Sequence edits in a minibinder against 2Fe-2S ferredoxin-5

The target was 2Fe-2S ferredoxin-5 from Aquificaceae.

Target sequence: MPKVIVANINAEFEGIENETIMQILYRNGIEIDSACGGHGQCTSCKVLIISGSENLYPAEFEEKDTLEENGMDPETERLSCQAKLNGKGDVVIYLP

Starting binder sequence: QSFLERLLEKEEEVAEIFQAAFDKAEETGSKKEGMKKIVEELKKVDGLDDFDLDPDNRKEVMDEFAEIAIFIHRNDPKLAKAFDRFIAALLRAQ

Predicted complex (target, then binder):
């Protein structure tokens, strides 16, 4: 089962393909603030991807634009409300 | 005894190195300089001289940083705080 490993709080959670990082965290009791309500138009739900970015589906146009407009690199930072597991392996993240 | 366990035994030296690497990344604005600093300094610590990463190989270094982060957050919150600051500075740098 692919896992989201949250290195800076010493936690890991199982997920499935197409679940967003935010969905996985929420159902496990970790609430990430989202000013836009999870629509990918703000950066309040951002997480740092330190390993396993190949195990997420690539950022779509809108997410990528939002990240870049805010000076963020889509290879190392993703919006947790948009970043979905592709089911191929684990992802290691930092919560800001 | 693993490298990660030996890292914790040298907590004070390692914390100073994490701070120095943070400072280098902030001073230079360079991911390369920050990664180079931490790799070079960790290799100098007695008992950690088998630490052998190429600081020019970003993926290798970041994968190892993920392992370090996971381990120290489980075992040493003080050291974890210093490492988290360095990682954040590294990701902001060019």
């Amino acid at each position: 089962m692919p896992k989201v490993i949250v290195a800076n709080i010493n936690a890991e959670f199982e997920g499935i393909e197409n679940e967003t990082i935010m969905q996985i965290l929420y159902r496990n009791g970790i609430e990430i603030d989202s000013a836009c309500g999870g629509h990918g138009q703000c950066t309040s739900c951002k997480v740092l991807i330190i390993s396993g970015s190949e195990n997420l589906y690539p950022a779509e146009f809108e997410e990528k634009d939002t990240l870049e407009e805010n000076g963020m690199d889509p290879e190392t930072e993703r919006l947790s409300c948009q970043a979905k597991l592709n089911g191929k392996g684990d992802v290691v993240i930092y919560l800001p | 005894q693993s490298f990660l366990e030996r890292l914790l035994e040298k907590e004070e030296e390692v914390a100073e190195i994490f701070q120095a690497a943070f400072d280098k990344a902030e001073e230079t604005g360079s991911k390369k300089e920050g990664m180079k600093k931490i790799v070079e300094e960790l290799k100098k610590v007695d008992g950690l001289d088998d630490f052998d990463l190429d600081p020019d190989n970003r993926k290798e270094v970041m994968d190892e940083f993920a392992e370090i982060a996971i381990f120290i957050h489980r075992n040493d919150p003080k050291l974890a705080k210093a490492f988290d600051r360095f990682i954040a500075a590294l990701l902001r740098a060019q």

All structures and binding effects described here were computed, and only experiments could confirm them.

1. The mutant R58H/D63S/R74E came out far behind the starting design, the initial reference, in the prediction. On binder helix 3, D63 had hydrogen-bonded to target S51 and R74 to target N10, while R58 had grazed target T76. No reliable binding pose was found. Serine may have been too short to replace aspartate, and glutamate reversed the charge at position 74, but their effects could not be separated.

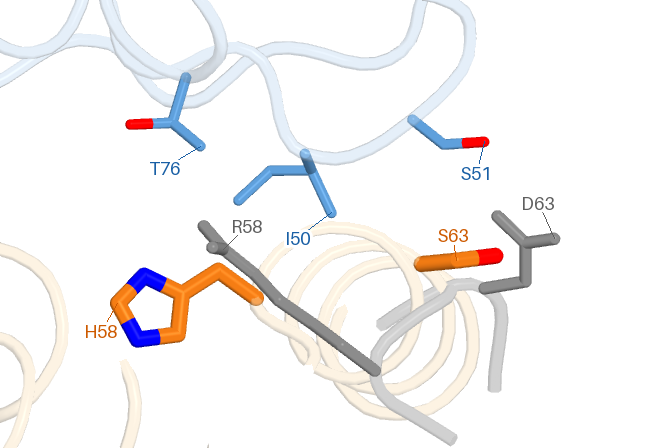
D63S and R58H are shown near target I50, S51 and T76, with old side chains gray, new ones orange and target residues blue. These views use one predicted model apiece and draw its polar contacts as dashes; the text counts only contacts that most of the models share.

2. With I70Y/R74Q/D84M, predicted affinity decreased sharply. Binder I70 had rested against target I5, A7 and V92, and D84, on helix 4, had hydrogen-bonded to target Y94. The mutant's placement was uncertain. Tyrosine may have crowded a patch suited to an aliphatic side chain, while methionine lacked the carboxylate of D84 and glutamine shortened the reach toward target N10.

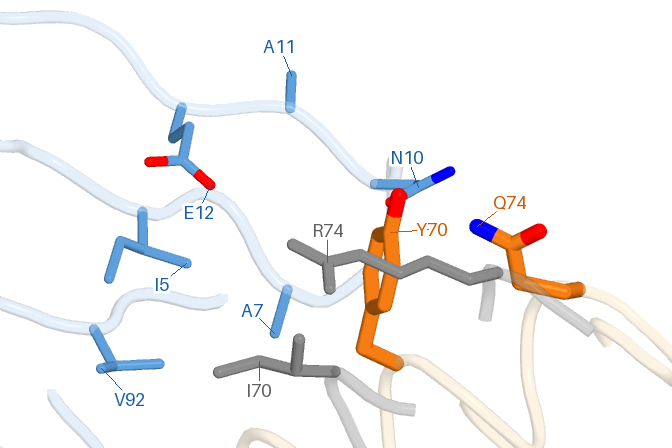
I70Y and R74Q are laid onto the reference pose beside target I5, A7, N10 and V92.

3. A66L/R74V was predicted to be very harmful. The methyl group of binder A66, on helix 3, had fitted against target I50 and V92, where leucine plausibly needed too much room. Valine also lacked the hydrogen-bonding side chain that R74 had offered target N10. Without a dependable model of the complex, both explanations remained inferences.

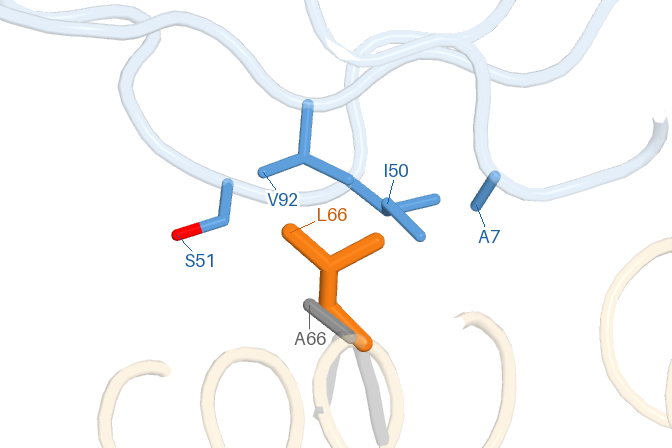
A66L is superimposed on the reference pose near target I50 and V92.

4. K59N/D63S/R74N was far inferior by the score. Binder K59, on helix 3, had only brushed target E54, but the other two edits shortened the partners of target S51 and N10. The mutant had no well-defined pose. Hydrogen bonds depend on distance and direction, so remaining polar may not have been enough.

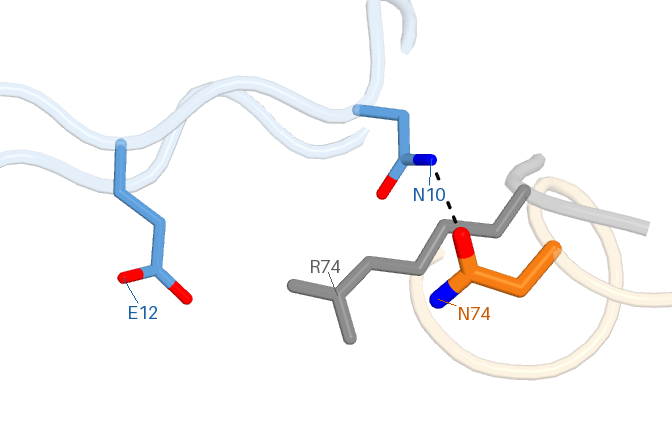
R74N is shown with target N10 and E12.

5. D63E/D84P was expected to reduce affinity greatly. Glutamate kept the charge facing target S51 but lengthened the side chain. Proline removed the carboxylate that had bonded to target Y94 and, having no backbone amide hydrogen, may also have distorted helix 4. The binder could not be placed with confidence.

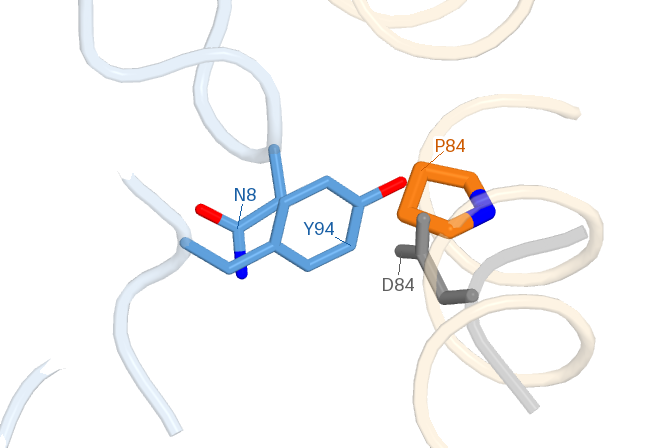
D84P is laid onto the reference pose near target N8 and Y94.

6. F83V/A88M came out far ahead in the prediction and became the reference. On helix 4, A88 had made no lasting contact, whereas M88 lay against target L48 and Y94. Position 83 only skimmed target Y94 before and after. Binder I87 gained contact with target I50, while binder M62 lost its packing there and R74 its packing against target N10. The long, flexible methionine probably covered hydrophobic surface beyond alanine's reach, although neither edit was tested alone.

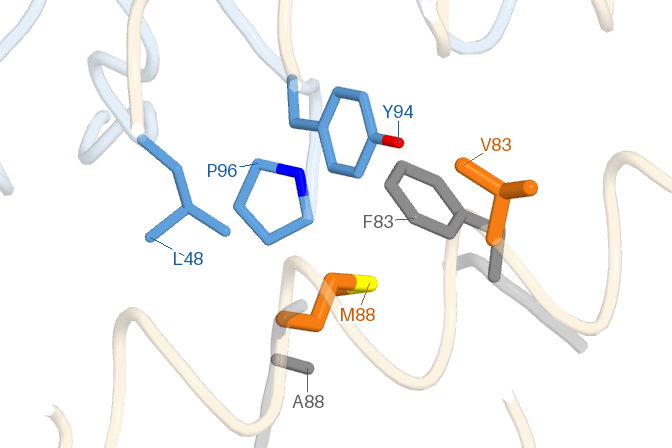
A88M and F83V are shown with target L48, Y94 and P96.

7. Predicted affinity decreased steeply for K59N/I70V/M88S. In the new reference, binder K59 had formed a salt bridge with target E54, which neutral asparagine could not make. Valine offered less surface to target I5 and V92, and small, polar serine replaced the methionine covering target L48 and Y94. Any of these losses could have accounted for the lack of a reliable pose.

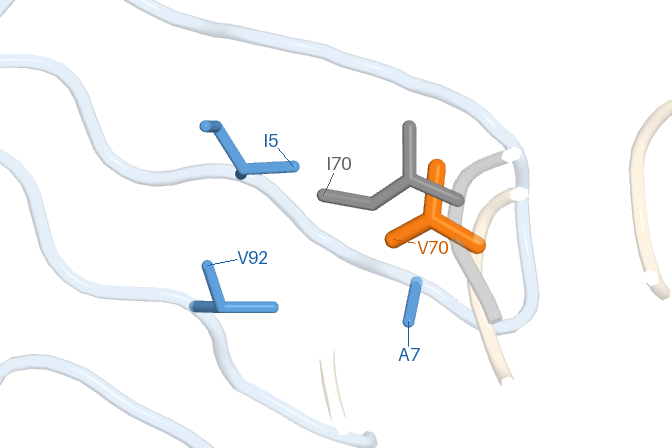
I70V is shown beside target I5, A7 and V92.

8. D63T/M88L was predicted to be strongly harmful, and its binding geometry was unresolved. Threonine removed the carboxylate that had bonded to target S51. Leucine preserved hydrophobic character opposite target L48 and Y94, but its shorter, branched side chain may have fitted them less well. The accompanying edit prevented a clean comparison of leucine with methionine.

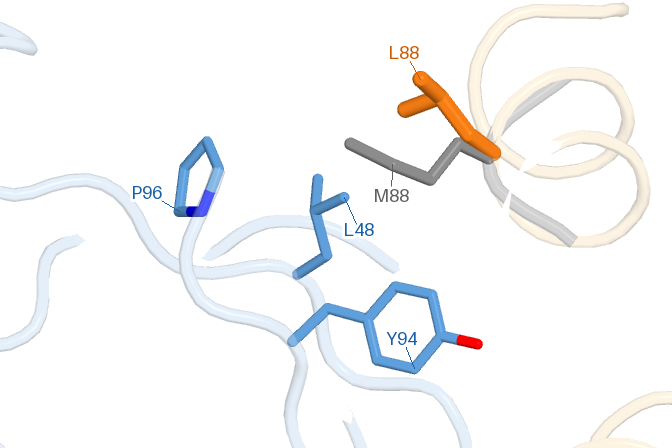
M88L is superimposed on the reference pose with target L48, Y94 and P96.

9. By the score, D63H/H73M/V83L was greatly inferior. Binder H73, on helix 3, had leaned on target loop residues A7 and N8, D63 had bonded to target S51, and V83 had scarcely reached target Y94. No convincing pose emerged. The two helix 3 edits seemed the likelier causes, since both replaced residues with established contacts.

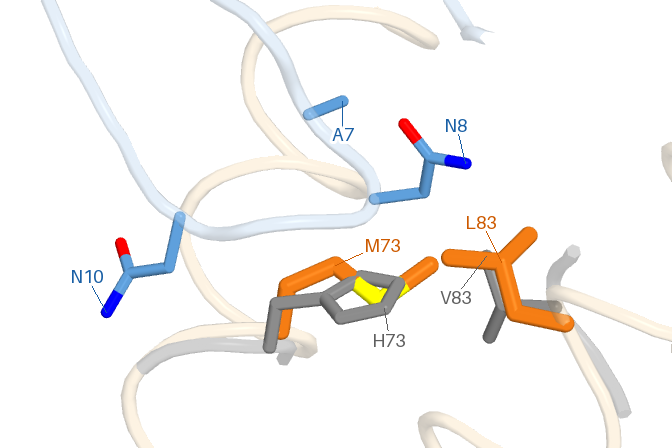
H73M and V83L are shown with target A7, N8 and N10.

10. V83F/L91N was expected to enhance affinity, and this mutant became the reference. On helix 4, L91 had touched target L48, I50 and T76. N91 kept the contact with target L48, reached target E77 and hydrogen-bonded to target T76, suggesting that an amide could use the polar rim of this patch. The restored F83 stayed peripheral, and binder M62 replaced I87 against target I50. Either edit could have supplied the gain.

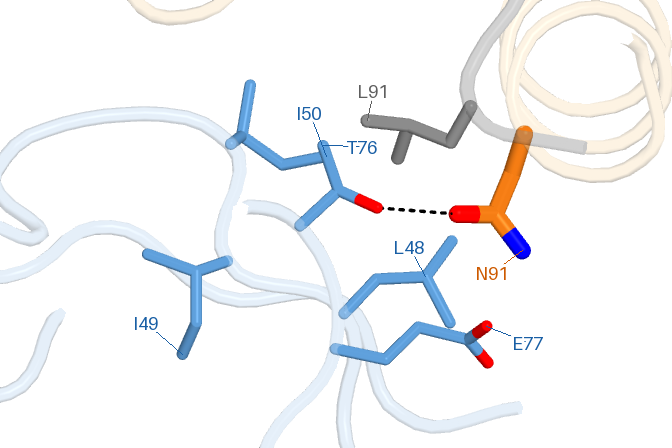
L91N is shown among target L48, I50, T76 and E77.

11. D63S/I87A fell far behind in the prediction. Binder I87, on helix 4, had rested on target Y94, and trimming it to alanine probably left a gap beside the ring. Serine again replaced the aspartate partner of target S51. Like the earlier mutants that altered D63, this one lacked a trustworthy pose.

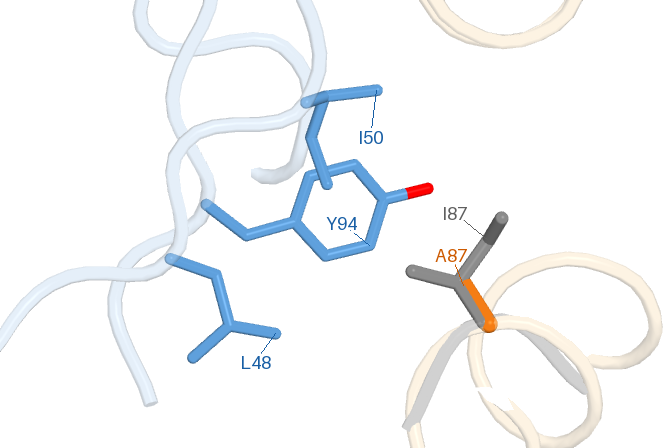
I87A is laid onto the reference pose near target L48, I50 and Y94.

12. For A69L/H73I, predicted affinity decreased by a wide margin. Binder A69, on helix 3, had sat against target Y94, possibly too closely to admit leucine. Isoleucine put a branched, nonpolar group where histidine had met target A7 and the polar N8. The complex was too uncertain to distinguish crowding from a polarity mismatch.

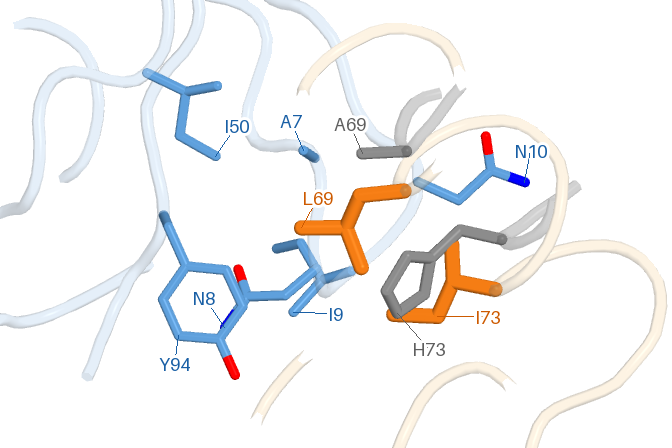
H73I and A69L are shown with target A7, N8, I50 and Y94.

13. R74Q/N91K was expected to reduce affinity substantially. Position 74 made only glancing contact with target N10 in either form. K91 still lay against target L48 and formed a salt bridge with target E77, but it lost the hydrogen bond to target T76 and brought a positive charge close to target K46. Those costs may have outweighed the new ion pair.

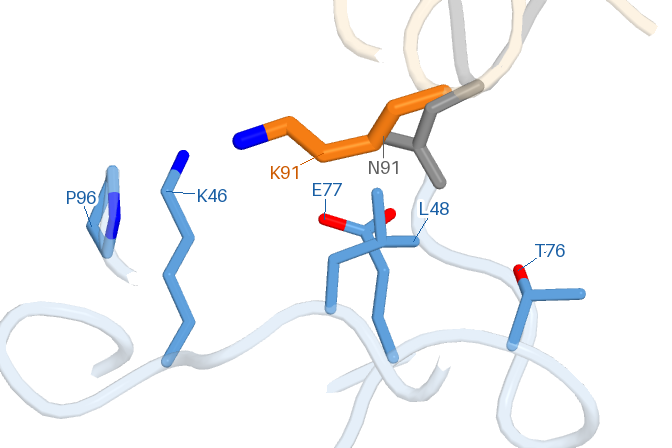
N91K is shown beside target K46, L48, T76 and E77.

14. Predicted affinity increased with F65L/H73N/N91L, which became the reference. The restored L91 nestled against target L48, I49, I50 and T76, with a backbone hydrogen bond to the last. On helix 3, N73 kept histidine's contacts with target A7 and N8, and L65 brushed target I50 where F65 had made no steady contact. Binder K31, on helix 2, gained a salt bridge with target D73 and a hydrogen bond and packing with target T76. Since mutant 10 had improved while losing L91, the value of leucine may have depended on the accompanying edits.

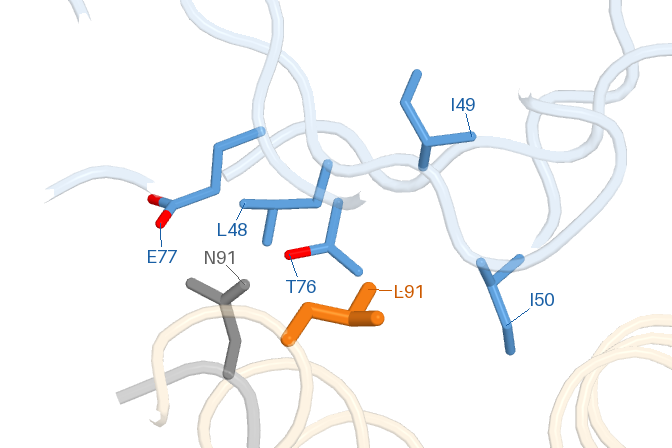
N91L is shown among target L48, I49, I50 and T76.

15. A66Q/R74V was predicted to be severely harmful, and no pose was well supported. Binder R74 had hardly touched target N10 in this reference, whereas A66 had packed against target I50 and V92. A larger, polar glutamine in that hydrophobic space was therefore the likelier problem, although R74V accompanied this edit just as it had A66L.

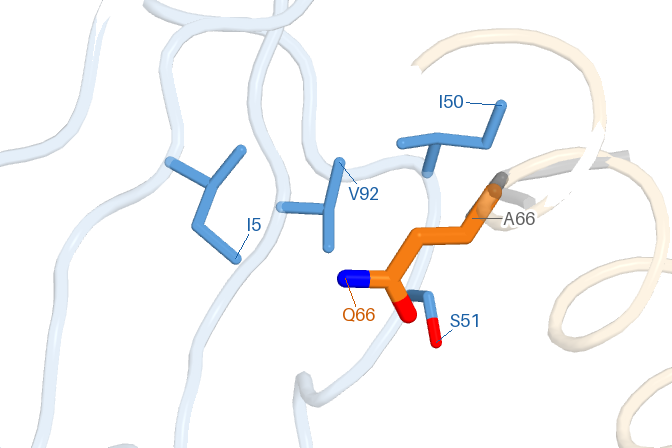
A66Q is superimposed on the reference pose near target I5, I50, S51 and V92.

16. K31Y/K59N/D84Q proved far inferior by the score. Y31 and N59 made no persistent contacts, forfeiting the salt bridges to target D73 and E54, and Q84 touched target Y94 without a hydrogen bond. Binder R58 also lost its salt bridge to target D73, and binder N73 and I87 lost their packing on target N8 and I50, respectively. New backbone hydrogen bonds to target N10 and a salt bridge from binder R74 to target E12 apparently did not compensate.

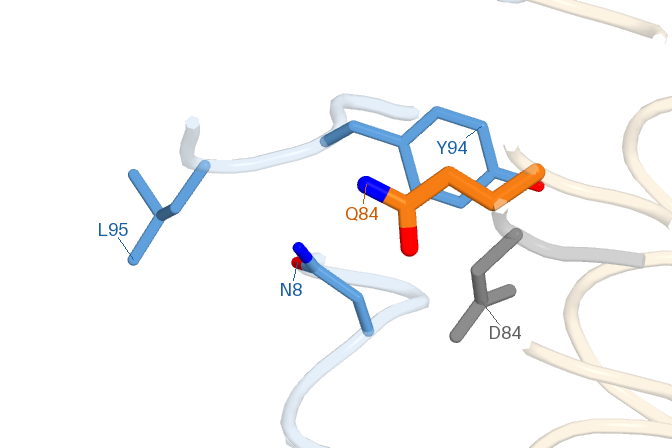
D84Q is shown with target N8, Y94 and L95.

17. D84L/R92W came out far behind in the prediction. Binder R92, on helix 4, had lain against target L48, near the like charge of target K46. Tryptophan removed that charge but added a bulky ring, while leucine could not reproduce the hydrogen bond from D84 to target Y94. With no reliable pose, any benefit of easing the repulsion could not be judged.

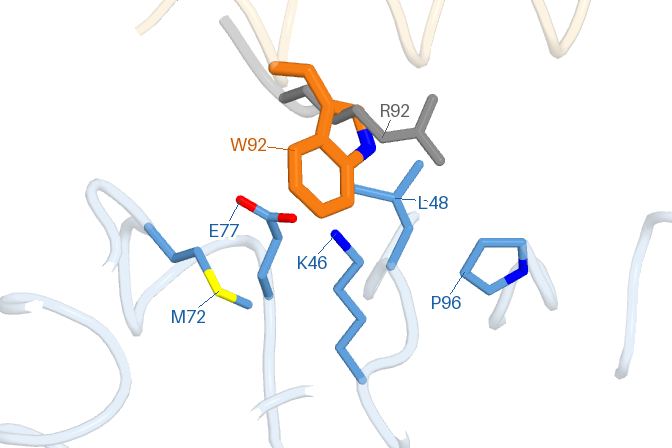
R92W is shown near target K46, L48, E77 and P96.

The best design was mutant 14, which was far superior to the start by the score and had a confidently predicted interface. Positions 83 and 91 had returned to their original residues, leaving the net edits F65L/H73N/A88M.

Final binder sequence: QSFLERLLEKEEEVAEIFQAAFDKAEETGSKKEGMKKIVEELKKVDGLDDFDLDPDNRKEVMDELAEIAIFINRNDPKLAKAFDRFIMALLRAQ

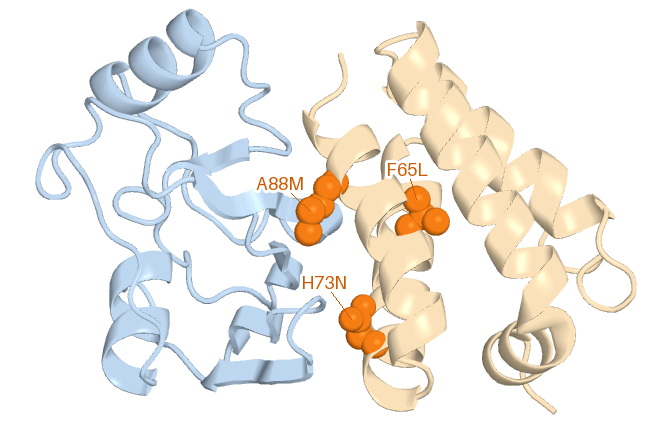
The final complex is shown with the target pale blue, the binder pale orange and the side chains that differ from the start as orange spheres.

The predictions favored a binder whose helices 3 and 4 covered the target's strand residues I5, L48, I50, V92 and Y94. This surface was met by small side chains at binder A66 and A69 and larger hydrophobic ones at M62, I70, I87 and M88. Position 91 accommodated leucine or asparagine, and position 73 histidine or asparagine. Around this core, the favored binder presented D63 and D84 as hydrogen-bond partners for target S51 and Y94, with positive K31 and R58 facing target D73 and K59 facing target E54.

The predictions disfavored mutants that enlarged binder A66 or A69, trimmed the hydrophobic core, replaced D63 or D84, removed the lysines that formed salt bridges, or put lysine at position 91 near target K46. Every mutant that replaced binder R74 also fell behind, which its faint contact in later references did not explain. Because all edits were made in combination, these preferences applied more firmly to the pattern as a whole than to any single residue.